User: Here are a target, an HMA domain-containing protein from Haloarcula, and a 93-residue minibinder.

Target: MSSEITVEGVTTAEVSELKRAVRGNTGVDIVEANAETVELVGEQEGLRELDRTLWVRELAANQYGQPSLASVDRSVRTQLRKAV

Starting binder: MSEELARVVAEIARKAGLSREASERVGERVAREFNVSESVFEGLELIARLFGAPEGEVDEEVRRLTEFVRRMSDEDFEELVRIMAAVREARRQ

Structure prediction before any mutation:
């Protein structure tokens, strides 16, 4: 069963970073993206794999001084965990 | 109490910027509070590699850790997350 998740309250830069993370995960697609929202669709397994990918990116961003990027990954993960 | 677990967690904390004493405290706390599987322990070793990686190797270590955690059981992954949350909490103190 596929789930649809809308991520809101993101900047253009944050949308770009999320697209990069999704591009590395074949089980999730971006259906629509605009200035402040991104709509994701994926089956539970794909969304779970994206969650884990974002967790690792958050760790690295925090470690290497990119805390704004880590905040985006955490926000997206919070919304993903509601869907699964 | 697992001495190896305490040592790996302390190494991670030290590389994350905690003092030697704070790193040892969180390592000992984790070793006392968690009884981890080999999978979780291996995940922690990969995190230690990521946190110590030279700048040019960070992306490769991110990829390696990502591939590993994607294959973990849900139970093991959540335990790894909880351990790293404890390290982050210690960093704020």
């Amino acid at each position: 069963m596929s789930s649809e998740i809308t991520v809101e309250g993101v900047t253009t830069a944050e949308v770009s970073e999320l697209k990069r993370a999704v591009r590395g995960n074949t089980g999730v697609d971006i259906v629509e993206a605009n200035a402040e929202t991104v709509e994701l669709v994926g089956e539970q397994e794909g969304l779970r794999e994206l969650d884990r990918t974002l967790w690792v990116r958050e760790l690295a961003a925090n470690q290497y001084g990119q805390p704004s990027l880590a905040s985006v990954d955490r926000s997206v993960r919070t919304q993903l965990r509601k869907a699964v | 109490m697992s001495e190896e677990l305490a040592r790996v967690v302390a190494e991670i904390a030290r590389k994350a910027g905690l003092s030697r004493e704070a790193s040892e405290r969180v390592g000992e706390r984790v070793a006392r509070e968690f009884n981890v599987s080999e999978s979780v322990f291996e995940g922690l070793e990969l995190i230690a590699r990521l946190f110590g990686a030279p700048e040019g190797e960070v992306d490769e270590e991110v990829r390696r850790l990502t591939e590993f955690v994607r294959r973990m059981s849900d139970e093991d992954f959540e335990e790894l997350v909880r351990i790293m949350a404890a390290v982050r909490e210690a960093r704020r103190q």

How does the binder sit?

Reply: All structures and outcomes here are computed predictions, with nothing measured experimentally. The binder mainly uses helices 3, 4 and 5. Helix 3 meets the target's L59, Q63 and Y64, while helix 4 lies against its E49, T53 and V56. From helix 5, F77, L80, V81 and M84 gather around target W55, and D74 forms salt bridges with target R48 and R52.

User: What would you expect from V81E in the binder?

Reply: Expect roughly unchanged binding. Like valine, the glutamate rests on target W55, and it adds salt bridges to the target's R77 and R81. Binder E78 loses its own bridge to that R81, so the gain may be offset. The starting design remains the current lead.

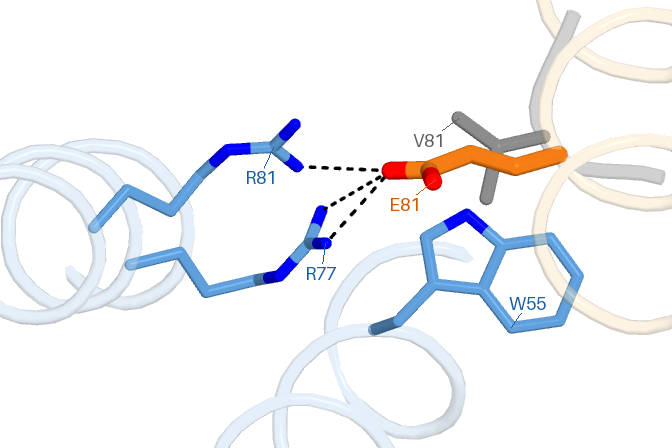
V81E beside target W55, R77 and R81, with the old side chain gray, the new one orange and target residues blue. Dashes in these pictures mark polar contacts in a single prediction; some don't hold up in repeat predictions, and the text doesn't count them.

User: How does I47M/E78I/L80F/R88H look for binding?

Reply: Unremarkable, with predicted binding about the same. In helix 3, M47 keeps isoleucine's contact with target L59 and also reaches W55, which binder F80 touches as leucine does. I78 and H88 give up salt bridges to target R81 and E58. Gains and losses may cancel, and the changes are not kept.

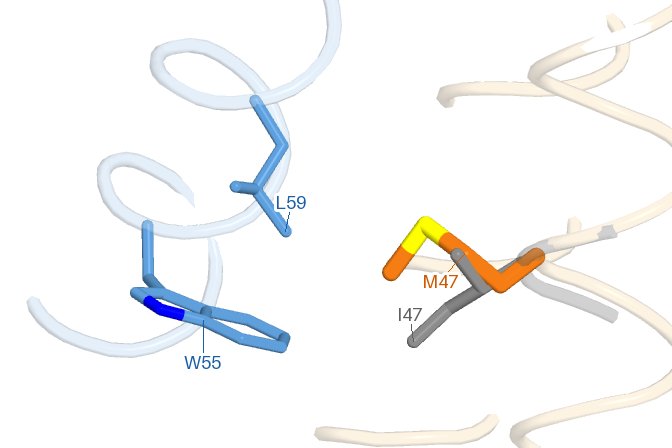
I47M with target W55 and L59.

User: How would binding shift with F51K/V58E/D74Q/F77Q?

Reply: It would likely weaken sharply, and no reliable bound arrangement emerges. In the current lead, F51 lies against target Q63, V58 against Y64, and F77 against R52 and W55. All three become polar, while D74 loses the charge behind its salt bridges. Any of these could contribute.

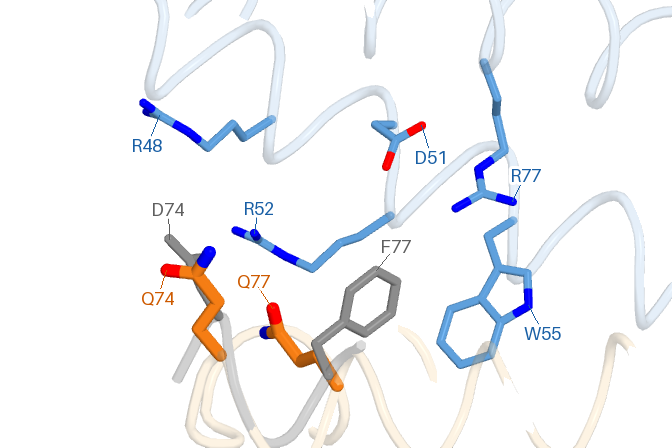
F77Q and D74Q with target R48, D51, R52, W55 and R77.

User: My colleague thinks L50K/S73A/F77G binds more poorly than the current lead. Is that true?

Reply: Yes, far more poorly by prediction, with no trustworthy placement on the target. L50 normally makes a backbone hydrogen bond to target Y64, and loop residue S73 only grazes target R52. Glycine at 77 removes the ring against target R52 and W55 and may destabilize helix 5, though this variant cannot single it out.

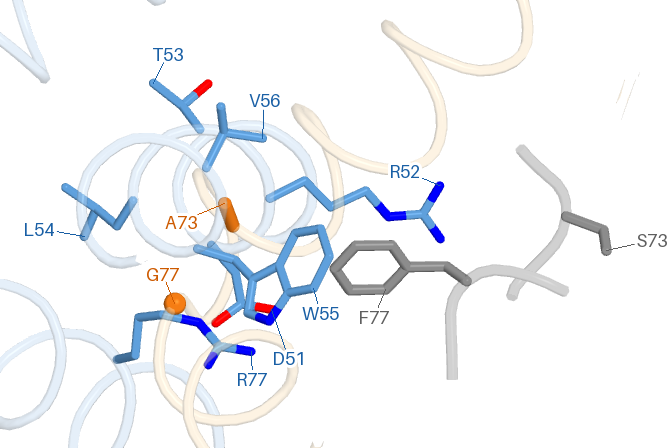
F77G and S73A laid onto the earlier design's pose, near target R52, W55 and their neighbors.

User: Would you call L80S a stronger or weaker binder?

Reply: Stronger, as modelled, and it becomes the current lead. Serine only brushes target W55, where leucine sits against it, but binder F51 and M84 both gain contact with target L59. The smaller residue may let the helices settle differently. Bulk alone is an incomplete explanation, since the variant containing L80F holds level.

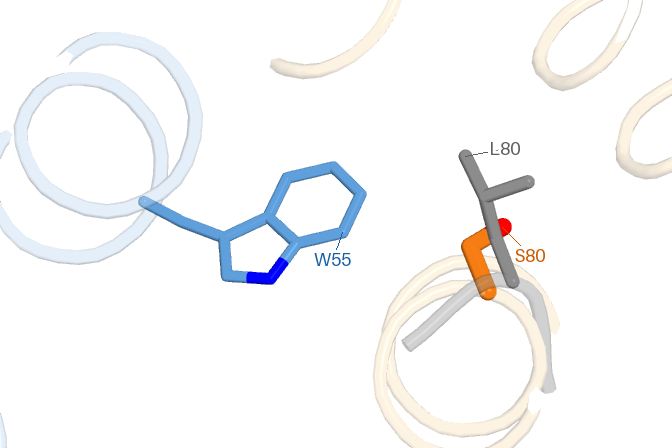
L80S beside target W55.

User: What would you expect from E78V on that background?

Reply: Expect weaker binding, so L80S alone stays ahead. This helix 5 position loses its salt bridge to target R81. Binder D74's bridge to target R48 and F51's backbone bond to target Y64 also go, despite new packing on target Y64 and V56. Earlier variants lose the E78 bridge without a net cost, so the wider rearrangement may matter more.

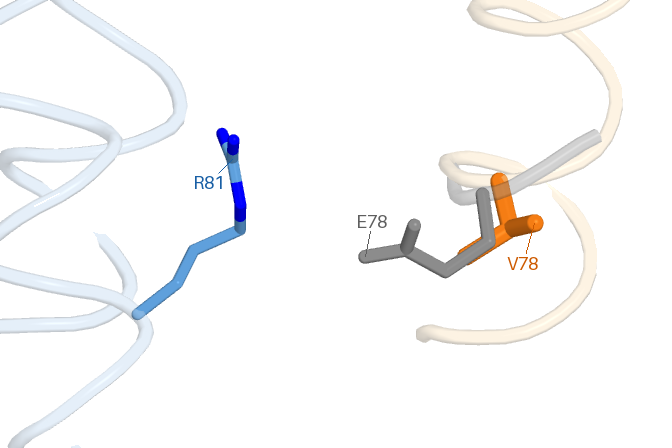
E78V beside target R81.

User: How does F77D look?

Reply: Very poor: predicted binding falls steeply, and the model finds no dependable complex. Phenylalanine offers a broad nonpolar face to target W55 and R52. Aspartate is short, charged and costly to bury, and nearby arginines apparently cannot compensate. As a lone change, it shows that this position matters.

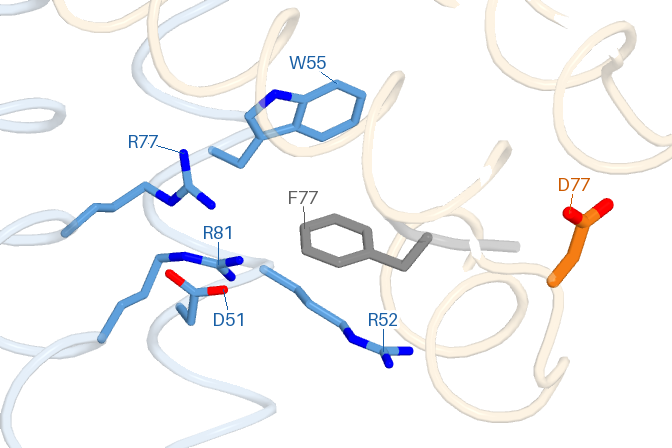
F77D laid onto the earlier design's pose, with target D51, R52, W55, R77 and R81.

User: How would binding shift with A16F/I47A/R88E?

Reply: It would likely weaken. In helix 1, F16 presses on target Q63, which alanine only skims. A47 loses isoleucine's contacts with target W55 and L59. E88 drops arginine's contact with the like-charged target R74 and just grazes L59 and N62. The lost nonpolar packing at 47 is a plausible cause, but is not isolated.

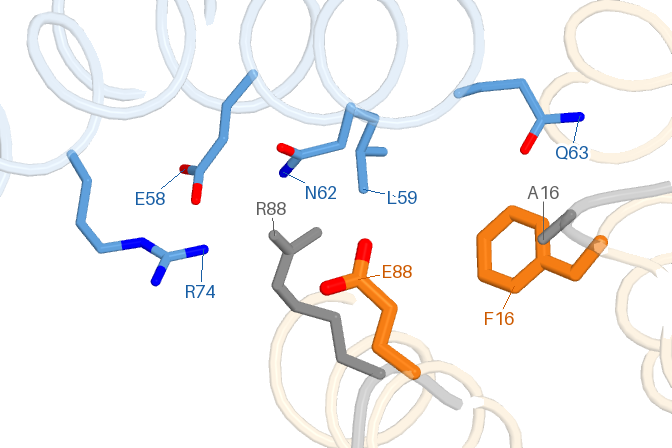
R88E and A16F with target E58, L59, N62, Q63 and R74.

User: My colleague suspects R70K/E75R/V81E/R88M binds worse than the current lead. Do you agree?

Reply: No, it is predicted to bind more strongly, and all four changes carry forward. In helix 4, K70 gives up arginine's salt bridge to target E49 and backbone bond to R52, but stays against E49 and hydrogen-bonds to N25. E81 again takes over from E78, bridging target R77 and R81, though it sits near the like-charged target D51. M88 removes a positive charge beside target R74, and position 75 has no lasting contact before or after. V81E alone is neutral in the starting design, so the credit stays with the group.

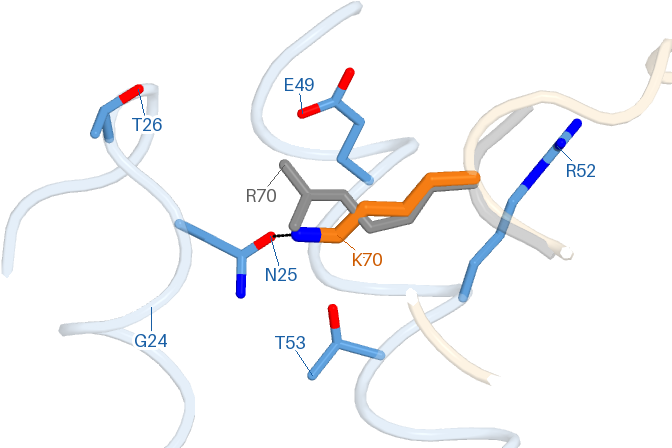
R70K with target G24, N25, T26, E49, R52 and T53.

User: Would R29Q/T66V/R92A be stronger or weaker?

Reply: Stronger by prediction, making it the current lead. Valine resembles threonine with a methyl replacing the hydroxyl, and V66 keeps target T53 while adding the nonpolar V56. Binder E81 also no longer sits close to target D51. Positions 29 and 92 make no steady contact either way, so T66V is the most direct explanation, though indirect effects remain possible.

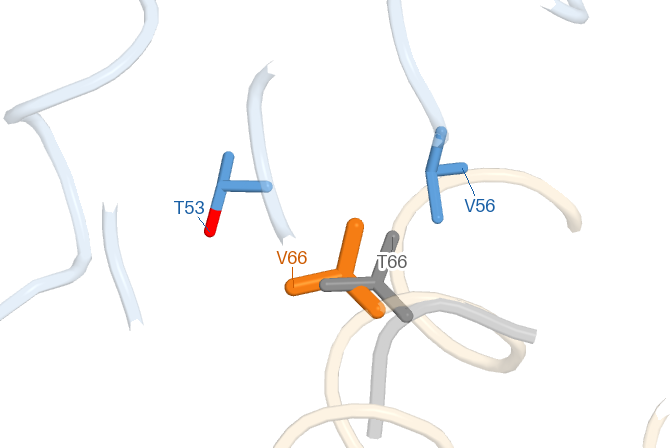
T66V with target T53 and V56.

User: What would you expect from A16S/K70R/F77E?

Reply: Expect much weaker binding, with no credible docked structure. A16 only skims target Q63, and arginine at 70 is tolerated in earlier leads, although the change replaces a lysine bonded to target G24 and N25. Suspicion falls on F77E, which, like F77D, puts an acid where a ring meets target R52 and W55.

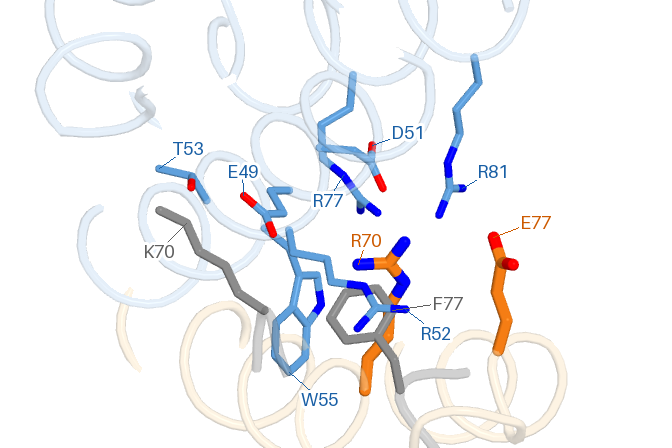
K70R and F77E laid onto the earlier design's pose, near target E49, R52, W55 and their neighbors.

User: How does F51V/V58I/R91Y look?

Reply: Poor; computed binding declines. V51 keeps the backbone bonds to target Q63 and Y64 but no longer reaches L59, and binder M84 loses L59 too. I58 sits on target Y64 as valine does, while Y91 loses arginine's faint contact with target N62 and Q63. Uncovering the nonpolar L59 may explain the decline.

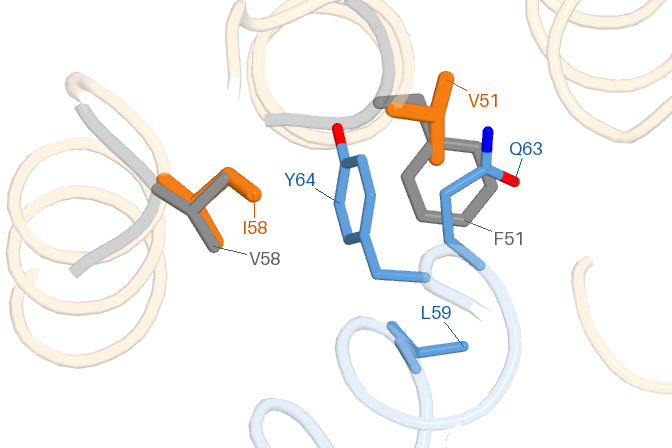
F51V and V58I with target L59, Q63 and Y64.

User: How would binding shift with M72E?

Reply: It would likely weaken greatly, leaving the binder without a convincing position. M72, in the loop between helices 4 and 5, makes a backbone hydrogen bond to target R52. Glutamate could make that bond too, so the contacts don't explain the result. Perhaps methionine's nonpolar side chain holds the loop in shape.

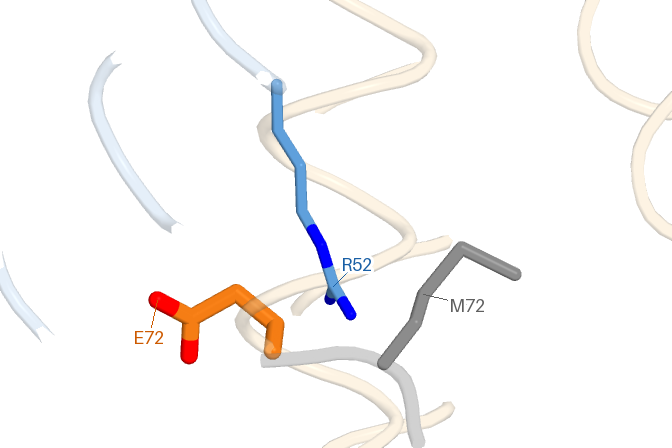
M72E laid onto the earlier design's pose, beside target R52.

User: Is my colleague correct that V62L/V66F/F77I binds less well than the current lead?

Reply: Yes, the prediction is far weaker. L62 still only grazes target V56 and A60, F66 adds target R57 to T53 and V56, and I77 still touches target R52 and W55. Other contacts form nearby, but binder L50 loses target A60, and binder F51 and A53 lose backbone bonds to target Y64. The new shapes may tilt the binder away from that end of the site.

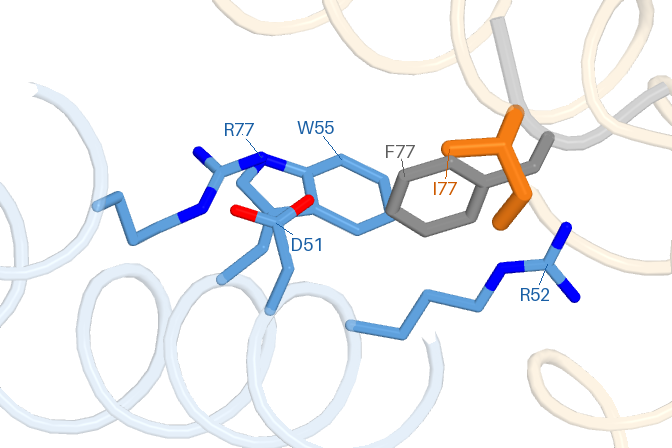
F77I with target D51, R52, W55 and R77.

User: Would you call E4P/V30A/I47T/K70F stronger or weaker?

Reply: Much weaker, as computed. T47 loses target L59. F70 lies against target E49 and R52 but cannot make lysine's hydrogen bonds to the G24 backbone and N25. Positions 4 and 30 have no steady target contact, yet proline in helix 1 and a smaller residue in helix 2 could loosen the fold.

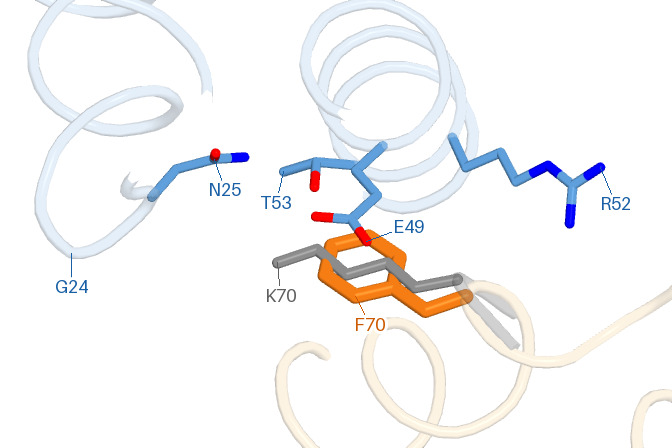
K70F with target G24, N25, E49, R52 and T53.

User: What would you expect from K15M/L50Y/F51Y/R91A?

Reply: Expect far weaker binding. M15 loses lysine's backbone bond to target Q63, and A91 loses a marginal contact. Y50 packs on target A60 and Y64, while Y51 keeps Q63 but loses L59. The backbone bonds from binder positions 50, 51 and 53 to target Y64 all disappear. The larger tyrosines may distort this region, which binder V69's added packing on target R52 and W55 apparently cannot offset.

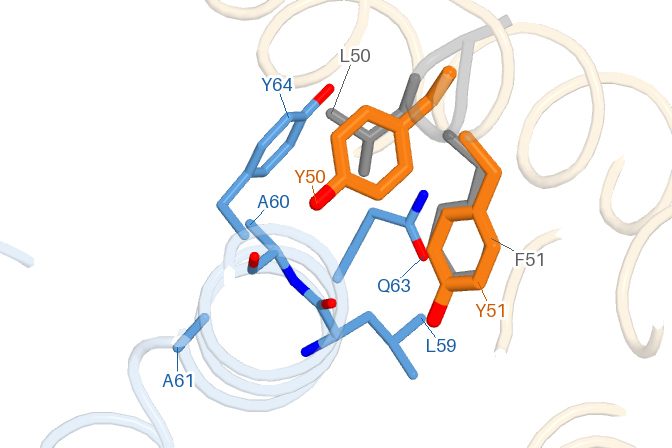
L50Y and F51Y with target L59, A60, A61, Q63 and Y64.

User: Which design comes out best, and what does this target want?

Reply: The best carries R29Q/T66V/R70K/E75R/L80S/V81E/R88M/R92A. It is predicted to bind far better than the start, with a confidently modelled interface.

Final binder: MSEELARVVAEIARKAGLSREASERVGEQVAREFNVSESVFEGLELIARLFGAPEGEVDEEVRRLVEFVKRMSDRDFEESERIMAAVMEARAQ

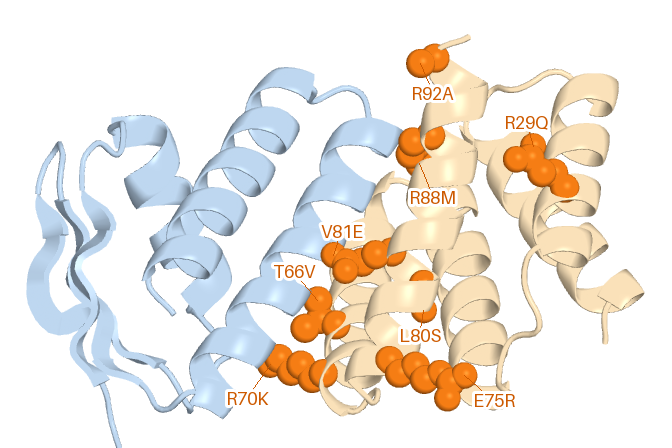
The whole final complex, target pale blue and binder pale orange, with side chains that differ from the start as orange spheres.

The predictions favor a nonpolar center: binder F77 against target R52 and W55, and I47, F51 and M84 around target L59. Binder L65 and V66 cover target V56, and a small serine suits position 80.

Polar contacts surround that center. Binder D74 and E81 meet the target's arginines, K70 reaches its G24 and N25, and backbone bonds run from binder V69 and M72 to target R52. At the other end, binder K15, L50, F51 and A53 hold target Q63 and Y64 through backbone bonds.

The clearest things to avoid are acids at binder positions 72 and 77, and valine at 78 also fares worse in the L80S design. With less certainty, because these changes come in groups, the predictions favor keeping the phenylalanines at 51 and 77, a sizable nonpolar residue at 47, and no aromatic rings at 50, 66 or 70.